Substitutions in a minibinder against a phosphomevalonate dehydratase small subunit-like protein

The surface that the binder covers is a largely nonpolar patch of helices, bordered by a short strand, a loop tryptophan and a few charged side chains. It belongs to a phosphomevalonate dehydratase small subunit-like domain-containing protein from Lachnospiraceae, and the sequence used here may be one domain of that protein.

Target sequence: MIMKEIKDFKVLLEGEVKGEALVSQDPLSFWGGVDPASGEIIDVHHDLRGENLTGKILCIPYDRGSCSGSGVLIEMVKTGTAPAAILCIEAEPVLALGPLIGQKMYGRGMALRTVSKEEYTLLRSGDIVTFTKDSICIGE

The binder is a 67-residue miniprotein that meets this surface mainly with its first strand and two helices.

Starting design: MKRPVRLEYPVEDDDGERIVTVEINEDADKDQTMRFLDRVPRVIGDMDEDDKEELADDVIELLKQFQ

Structure prediction before any mutation:
């Protein structure tokens, strides 16, 4: 059952995907905060610590300390541990650049979209979120 | 002055992990983007020229979205 639908978003990396949302109000550093081999969030100070982001719709307001994040995300695309998508309020180019390269190299993608701060408040961990061409559907 | 966009790639050697930084300007032209891609050989490897050119176009379009 679709409970809500977001129609105003920006697409940075194409992809129509579906997954369980992992939602945080804390920015995440992929460098040092995520184990690319396992997909586990390992930052001891992050509220999603211990969660596995592989195949999920990872919702974070923005990535923290982000210059190094592209390399981690390339590795995660290569090994198959990347989220299905990242949904942000703000994204820097480094967040998108690595997965873009990884898609071409390894044939595995990761979607990336941004939404407004207001729309971000609609997201809850455990929700099933679907990225369609024209919407972000929040169900269940 | 425009900030460069950085791709930081860990490289293992006998003494442990070090970081290699490859940079591209947000307003890079096609040739600059192709040279950037050539500097990430472990990622771009044996990609044929047509695929590399397509990726370069995608990178250029991506960077425009952040400007």
């Amino acid at each position: 059952m679709i409970m809500k639908e977001i129609k105003d978003f920006k697409v940075l990396l194409e992809g129509e995907v579906k997954g369980e949302a992992l939602v945080s109000q804390d920015p995440l550093s992929f460098w040092g905060g995520v184990d690319p081999a396992s997909g586990e969030i390992i930052d001891v100070h992050h509220d999603l610590r211990g969660e596995n982001l592989t195949g999920k719709i990872l919702c974070i307001p923005y990535d923290r300390g982000s210059c190094s994040g592209s390399g981690v995300l390339i590795e995660m695309v290569k090994t198959g541990t990347a989220p299905a998508a990242i949904l942000c309020i703000e994204a820097e180019p480094v967040l998108a650049l690595g997965p873009l390269i990884g898609q071409k190299m390894y044939g595995r993608g990761m979607a990336l979209r941004t939404v407004s701060k207001e729309e971000y408040t609609l997201l809850r961990s455990g929700d099933i979120v679907t990225f369609t061409k024209d919407s972000i559907c929040i169900g269940e | 002055m425009k900030r460069p966009v950085r791709l930081e790639y860990p490289v293992e050697d006998d003494d442990g992990e070090r970081i290699v930084t490859v940079e591209i300007n947000e307003d890079a032209d096609k040739d600059q983007t192709m040279r950037f891609l050539d500097r990430v050989p472990r990622v771009i490897g044996d990609m044929d020229e047509d695929d590399k050119e397509e990726l370069a176009d995608d990178v250029i379009e991506l960077l425009k979205q952040f400007q």

All structures and binding effects described here are predicted by computation, and none is measured. Each trial makes its substitutions in the running best, initially the starting design, and is compared with it.

Trial 1. Leu7Met changes a residue on the binder's first strand that rests against target Ser70 and Leu97. The predicted effect is positive, and the variant becomes the running best. Met7 keeps both partners and also reaches target Ile101, while binder Phe36 loses its contact with target Leu97. Methionine is longer and more flexible than leucine, which probably lets it extend further across the nonpolar patch and outweigh that loss.

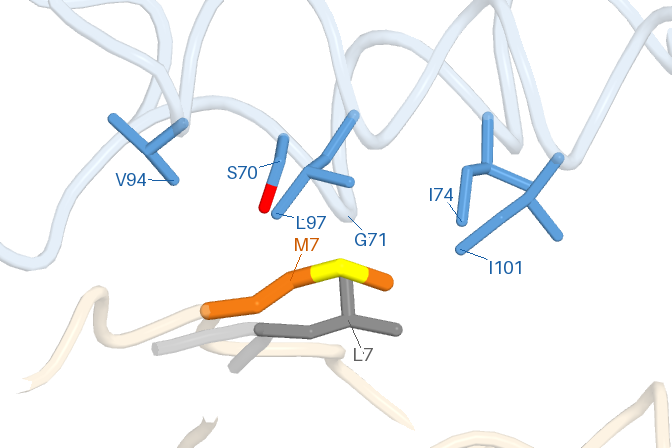
Leu7Met near target Ser70, Leu97 and Ile101, with the old side chain in gray, the new one in orange and target residues in blue. These views use one predicted model apiece and draw its polar contacts as dashes; a bond that most other predictions lack is treated as absent in the text.

Trial 2. Arg6Trp and Pro10Gln are made together on the first strand, where Arg6 touches target Cys67 and Pro10 lies against target Trp31. The variant scores far below the running best and is set aside. It has no reliably predicted position on the target, so its contacts cannot be read. A bulky indole may fit poorly beside Cys67, or a polar amide may be a poor partner for Trp31, but the two effects cannot be separated.

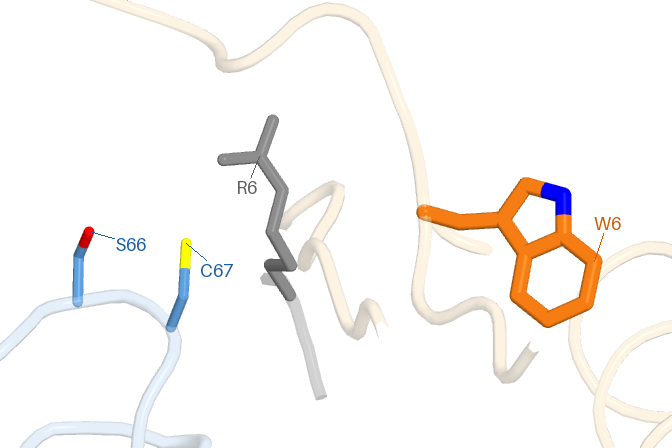
Arg6Trp beside target Ser66 and Cys67, with the variant laid onto the earlier design's pose.

Trial 3. Tyr9Phe and Pro10Phe alter neighbors on the first strand. Tyr9 sits against target Gly71 and Ile74, and Pro10 against target Trp31. The modelled interface improves, and both substitutions are carried forward. Each phenylalanine keeps the partners of the residue it replaces, while binder Ile19 no longer touches Trp31. Removing the tyrosine hydroxyl may suit the nonpolar spot at Gly71 and Ile74, and replacing proline restores a backbone NH and may let the strand lie more regularly. Either change, or both, could account for the gain.

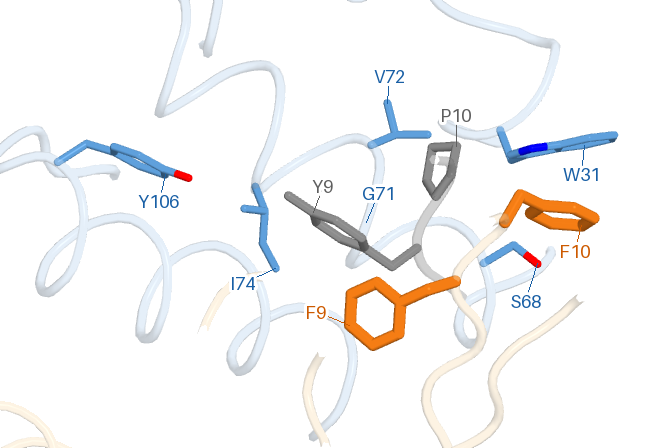
Tyr9Phe and Pro10Phe with target Trp31, Ser68, Gly71 and Ile74.

Trial 4. Glu8Arg reverses a charge in the first strand. Glu8 lies against target Cys67, shares a backbone-to-backbone hydrogen bond with it, and also hydrogen-bonds to target Ser68. The result is a large predicted loss, so Glu8 stays. The variant cannot be placed on the target with confidence. Arginine could in principle make the same backbone bond, so the likelier cause is its long, positive side chain, which cannot accept a hydrogen bond from serine as a carboxylate can.

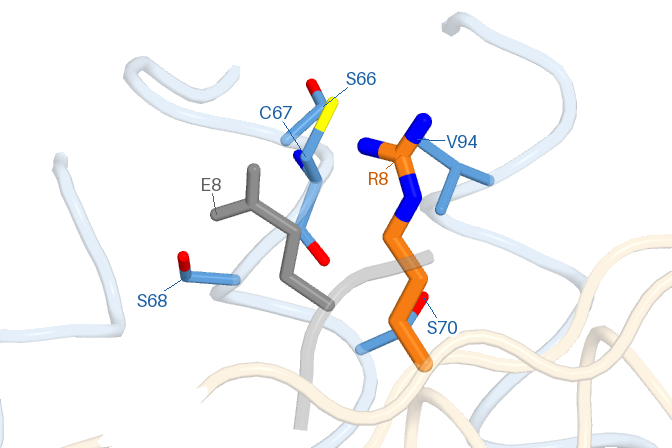
Glu8Arg, superimposed on the earlier design's pose, near target Cys67, Ser68 and Ser70.

Trial 5. Arg6Val is paired with Leu62Ile. Arg6 contacts target Cys67, while Leu62, on the binder's second helix, nestles among target Leu12, Ala96, Leu97 and Leu100. The predicted effect is strongly negative, and neither substitution is kept. No dependable model of the complex emerges. Isoleucine branches closer to the backbone than leucine and may fit this hollow badly despite being equally hydrophobic, though losing the long arginine side chain could matter as much.

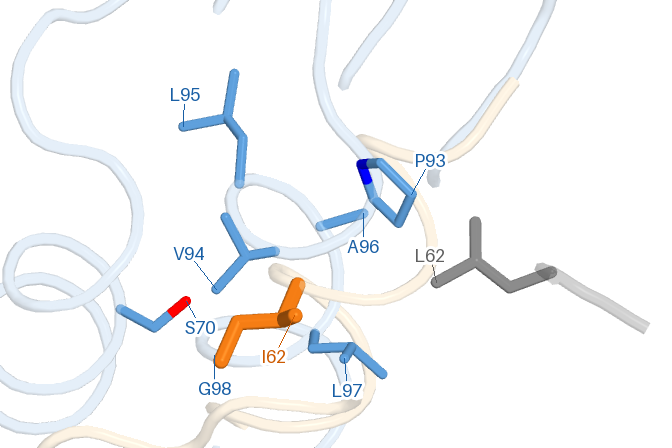
Leu62Ile, placed on the earlier design's pose, among target Pro93, Ala96 and Leu97.

Trial 6. Arg6His and Phe9Ile replace first-strand residues that touch target Cys67 and the target pair Gly71 and Ile74, respectively. This design scores far below the running best and is dropped. Its placement on the target is uncertain. Isoleucine may be unable to cover the glycine as a flat ring does. This is also the third poor result involving Arg6, which suggests that the arginine matters, although a second substitution clouds each case.

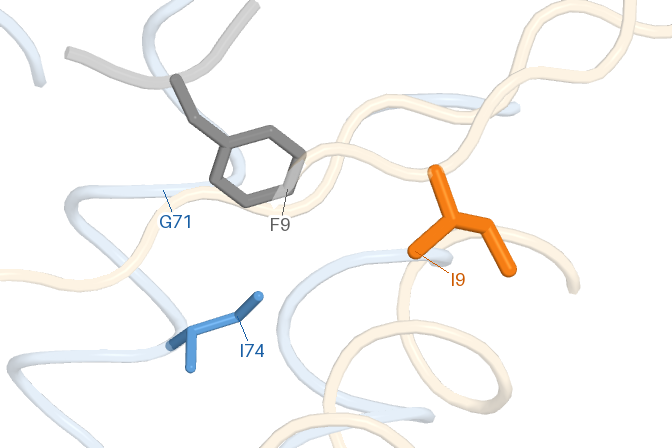
Phe9Ile opposite target Gly71 and Ile74, with the variant overlaid on the earlier design's pose.

Trial 7. Phe10Tyr adds a hydroxyl to the binder ring that lies against target Trp31. The prediction is essentially unchanged, and Phe10 is retained. Tyr10 keeps the tryptophan contact and also touches target Ser68, while binder Met7 loses a contact with target Val94 that it has in the running best. There appears to be room for the hydroxyl, but no net benefit from it.

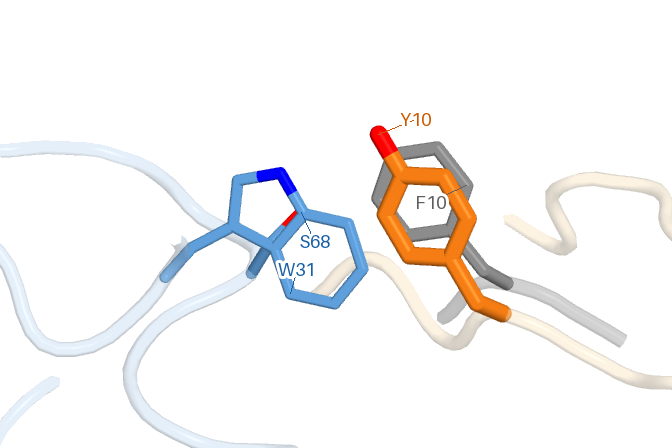
Phe10Tyr next to target Trp31 and Ser68.

Trial 8. Phe10Leu puts an aliphatic side chain in place of the same ring beside target Trp31. The variant scores about level with the running best, which stays as it is. Leu10 still rests on the tryptophan. Since leucine, tyrosine and phenylalanine fare alike, this position probably needs a reasonably large hydrophobic surface more than aromatic stacking.

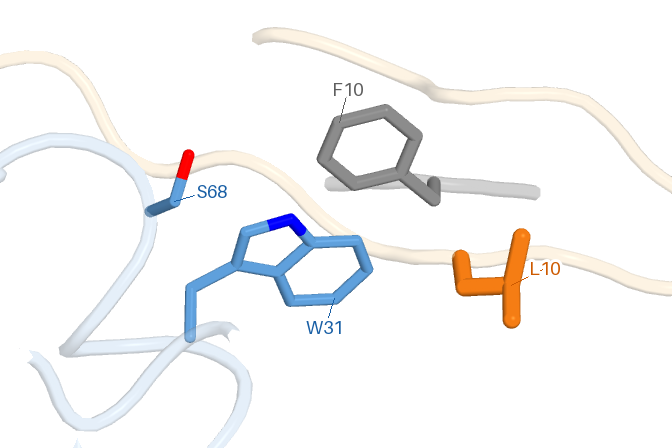
Phe10Leu with target Trp31 and Ser68.

Trial 9. Arg42Lys exchanges one positive residue for another on the binder's first helix, where Arg42 forms a salt bridge with target Glu75. The predicted effect is neutral, and the substitution is not adopted. Lys42 gives up the salt bridge, sits near the like charge of target Lys78 and leans on target Met105. Binder Met7 again parts from target Val94. The new packing may offset the poorer charge pairing, or the salt bridge may contribute little in the first place.

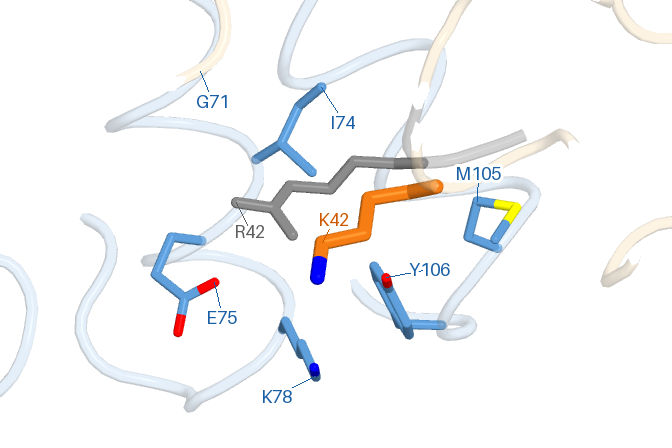
Arg42Lys among target Glu75, Lys78 and Met105.

Trial 10. Phe9Asp and Asp58Glu are introduced together. Phe9 covers target Gly71 and Ile74, and Asp58, on the second helix, touches target Leu100. The modelled interface deteriorates sharply, and both are discarded. Asp9 only grazes Gly71 and Ile74, whereas Glu58 keeps Leu100 and adds a salt bridge to target Lys104. Binder Met7 gains target Ile74 and loses target Val94. The likeliest cause is a small, charged group replacing a ring over nonpolar surface, though this trial alone does not clear Glu58.

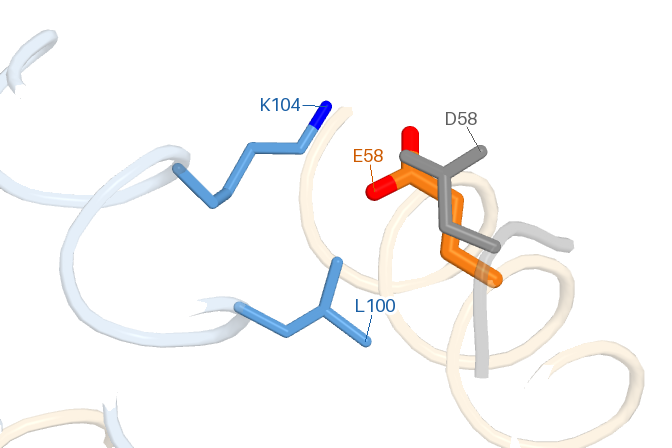
Asp58Glu beside target Leu100 and Lys104.

Trial 11. Phe9His changes only the binder ring that covers target Gly71 and Ile74. A predicted loss follows, and Phe9 remains. His9 makes no lasting contact with the target, and binder Met7 lets go of target Val94. That second change also occurs in neutral trials, so the cost more plausibly comes from position 9 itself. Histidine is flat and aromatic, but it seems too small or too polar for this spot.

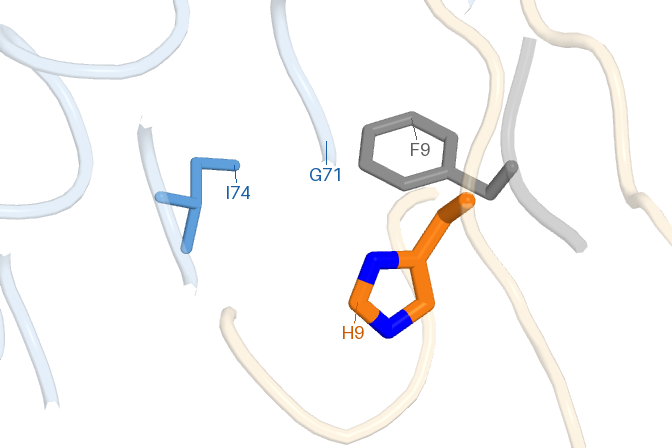
Phe9His with target Gly71 and Ile74.

Trial 12. Asp58Thr and Leu62Met lie a turn apart on the second helix. Asp58 touches target Leu100, and Leu62 sits among target Leu12, Ala96, Leu97 and Leu100. The pair scores far below the running best and is not carried forward. Thr58 still meets Leu100, and Met62 keeps the helical partners but loses Leu12. Binder Asp51 gains a salt bridge with target Lys104, which does not rescue the design. Together with trial 5, this suggests that the hollow prefers the shape of leucine, although neither trial changes position 62 alone.

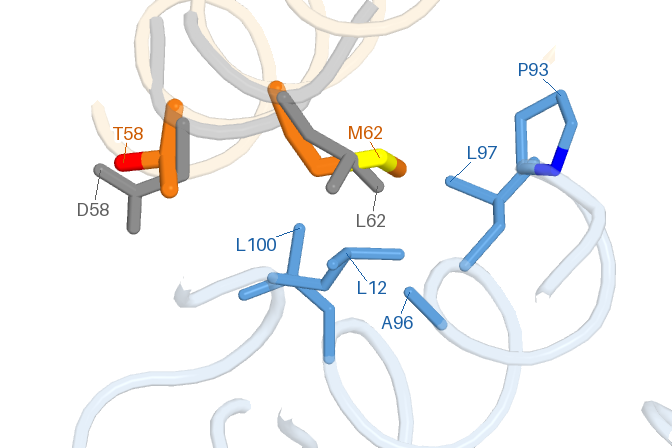
Leu62Met and Asp58Thr with target Leu12, Ala96, Leu97 and Leu100.

Trial 13. Leu55Arg replaces a second-helix residue that lies against target Leu100, Ile101 and Lys104. The predicted loss is large, and Leu55 is kept. The prediction settles on no trustworthy arrangement of the two proteins. Arginine would bring a charge into a hydrophobic contact and place it near the positive Lys104, so the cost of shedding water and charge repulsion are both plausible causes.

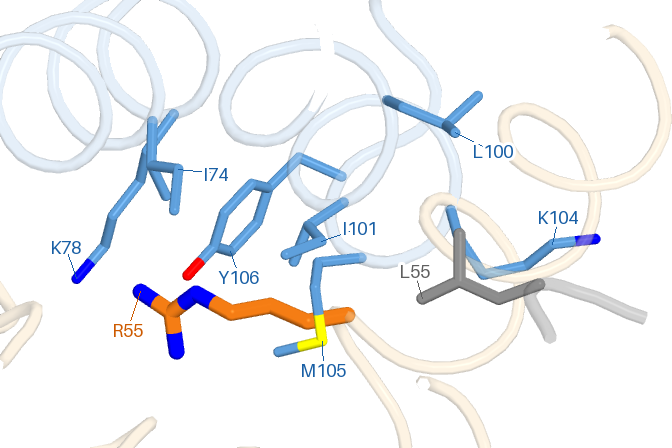
Leu55Arg, laid onto the earlier design's pose, near target Leu100, Ile101 and Lys104.

Trial 14. Asp46His falls in the loop between the binder's helices, where Asp46 has no persistent partner on the target. There is no clear predicted gain or loss, and the running best stands. His46 now touches target Met105, as does binder Arg42. These added contacts are probably too peripheral to make a difference.

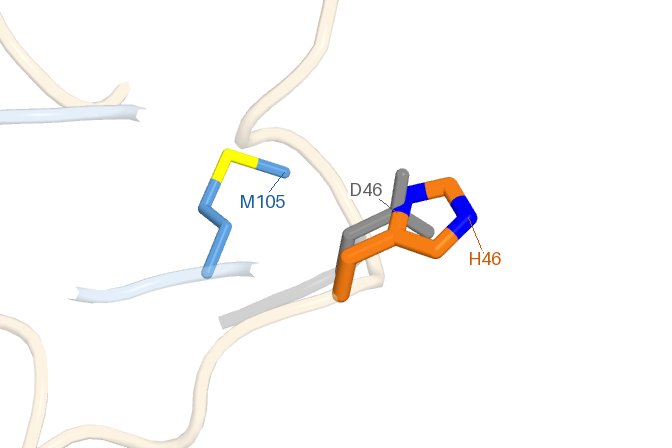
Asp46His beside target Met105.

Trial 15. Gln65Leu is near the end of the second helix. Gln65 lies against target Lys10 and Leu12, makes a backbone hydrogen bond to Lys10, and hydrogen-bonds to the backbone of target Val11. The variant scores about the same as the running best, so Gln65 stays. Leu65 preserves the bond to Lys10 and the contact with Leu12 but gives up the rest, and binder Met7 loses target Val94. The glutamine amide therefore seems dispensable, or else leucine's nonpolar contact makes up for it.

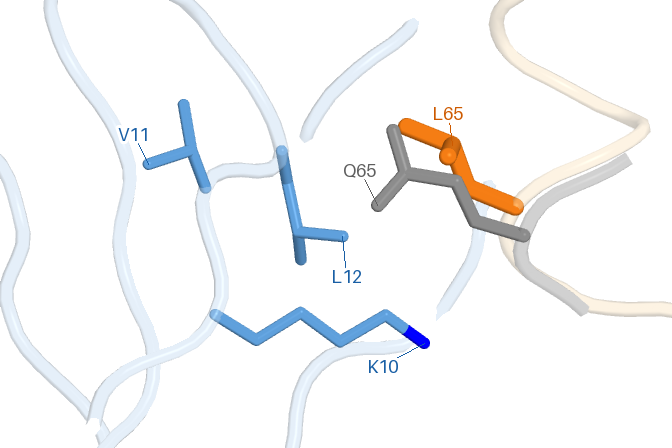
Gln65Leu along target Lys10, Val11 and Leu12.

Trial 16. Glu8Val and Phe9Asn change adjacent first-strand residues. Glu8 hydrogen-bonds with target Cys67 and Ser68, and Phe9 rests on target Gly71 and Ile74. The predicted effect is heavily negative, and the running best is unchanged. The modelled complex is too uncertain to yield contacts. Valine's side chain cannot hydrogen-bond, and asparagine offers little hydrophobic surface. Both may contribute, since trials 4 and 11 show that each position is sensitive on its own.

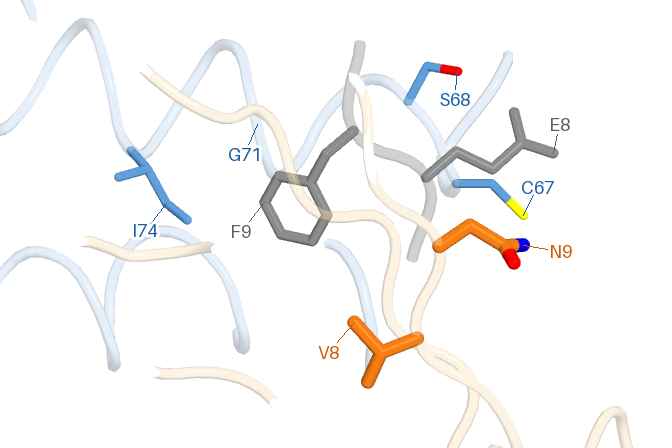
Glu8Val and Phe9Asn, superimposed on the earlier design's pose, with target Cys67, Ser68, Gly71 and Ile74.

Trial 17. Asp50Glu lengthens an acidic residue on the second helix that has no regular contact with the target. The modelled interface holds steady, and the substitution is left out. Glu50 finds no stable partner either. An unchanged charge away from the target surface would be expected to matter little.

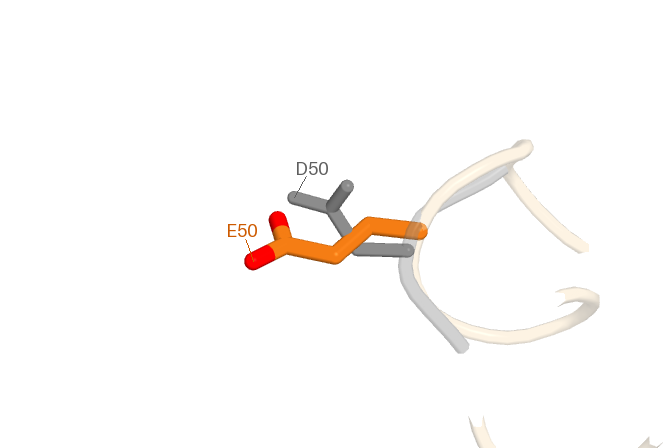
Asp50Glu, with no target residue close enough to be drawn.

Trial 18. Pro41Leu replaces a first-helix residue that has no consistent contact with the target. The variant scores above the running best and takes its place. Leu41 only brushes target Met105, but binder Ile44 now meets target Ile74, and binder Asp51 forms a salt bridge with target Lys104. The benefit is probably indirect: proline constrains the backbone and lacks the NH used in helical hydrogen bonds, so its removal may let the helix and nearby residues settle against the target.

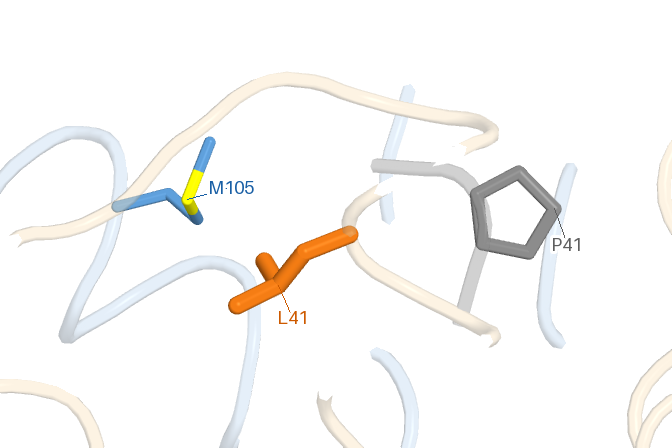
Pro41Leu near target Met105.

The best design overall comes from trial 18 and carries Leu7Met, Tyr9Phe, Pro10Phe and Pro41Leu. It scores far above the starting design, and its interface is predicted with confidence.

Final design: MKRPVRMEFFVEDDDGERIVTVEINEDADKDQTMRFLDRVLRVIGDMDEDDKEELADDVIELLKQFQ

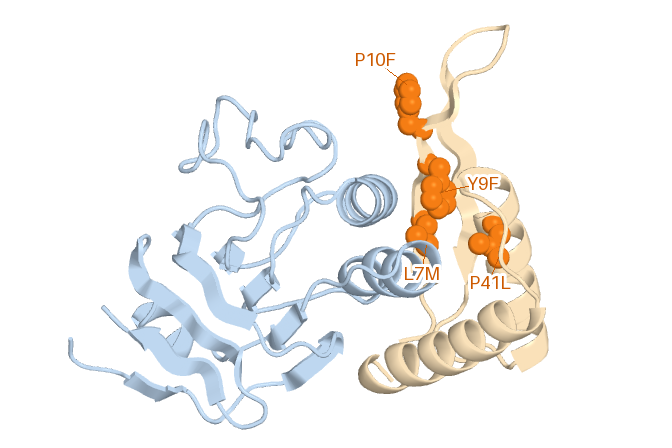
The whole final complex, with the target in pale blue, the binder in pale orange and the side chains that differ from the start as orange spheres.

Against this target, the predictions favor a binder strand that combines hydrogen bonds with close nonpolar packing. Methionine at position 7 spans target Ser70, Leu97 and Ile101, and glutamate at 8 bonds to target Cys67 and Ser68. Position 9 does best with a large nonpolar ring over target Gly71 and Ile74, while position 10 accepts phenylalanine, tyrosine or leucine against target Trp31. Arginine at 6 appears worth keeping, though the evidence comes only from paired substitutions.

On the helices, the predictions favor leucine at 55 against target Leu100, Ile101 and Lys104, leucine over proline at 41 and, less certainly, leucine at 62 in the hollow beside target Leu12. Binder positions 42, 46, 50 and 65 tolerate the substitutions tried. The changes to avoid are arginine at 8 or 55, smaller or polar side chains at 9, and probably any reshaping of Leu62. An added salt bridge to target Lys104 is not predicted to make up for lost packing at the central positions.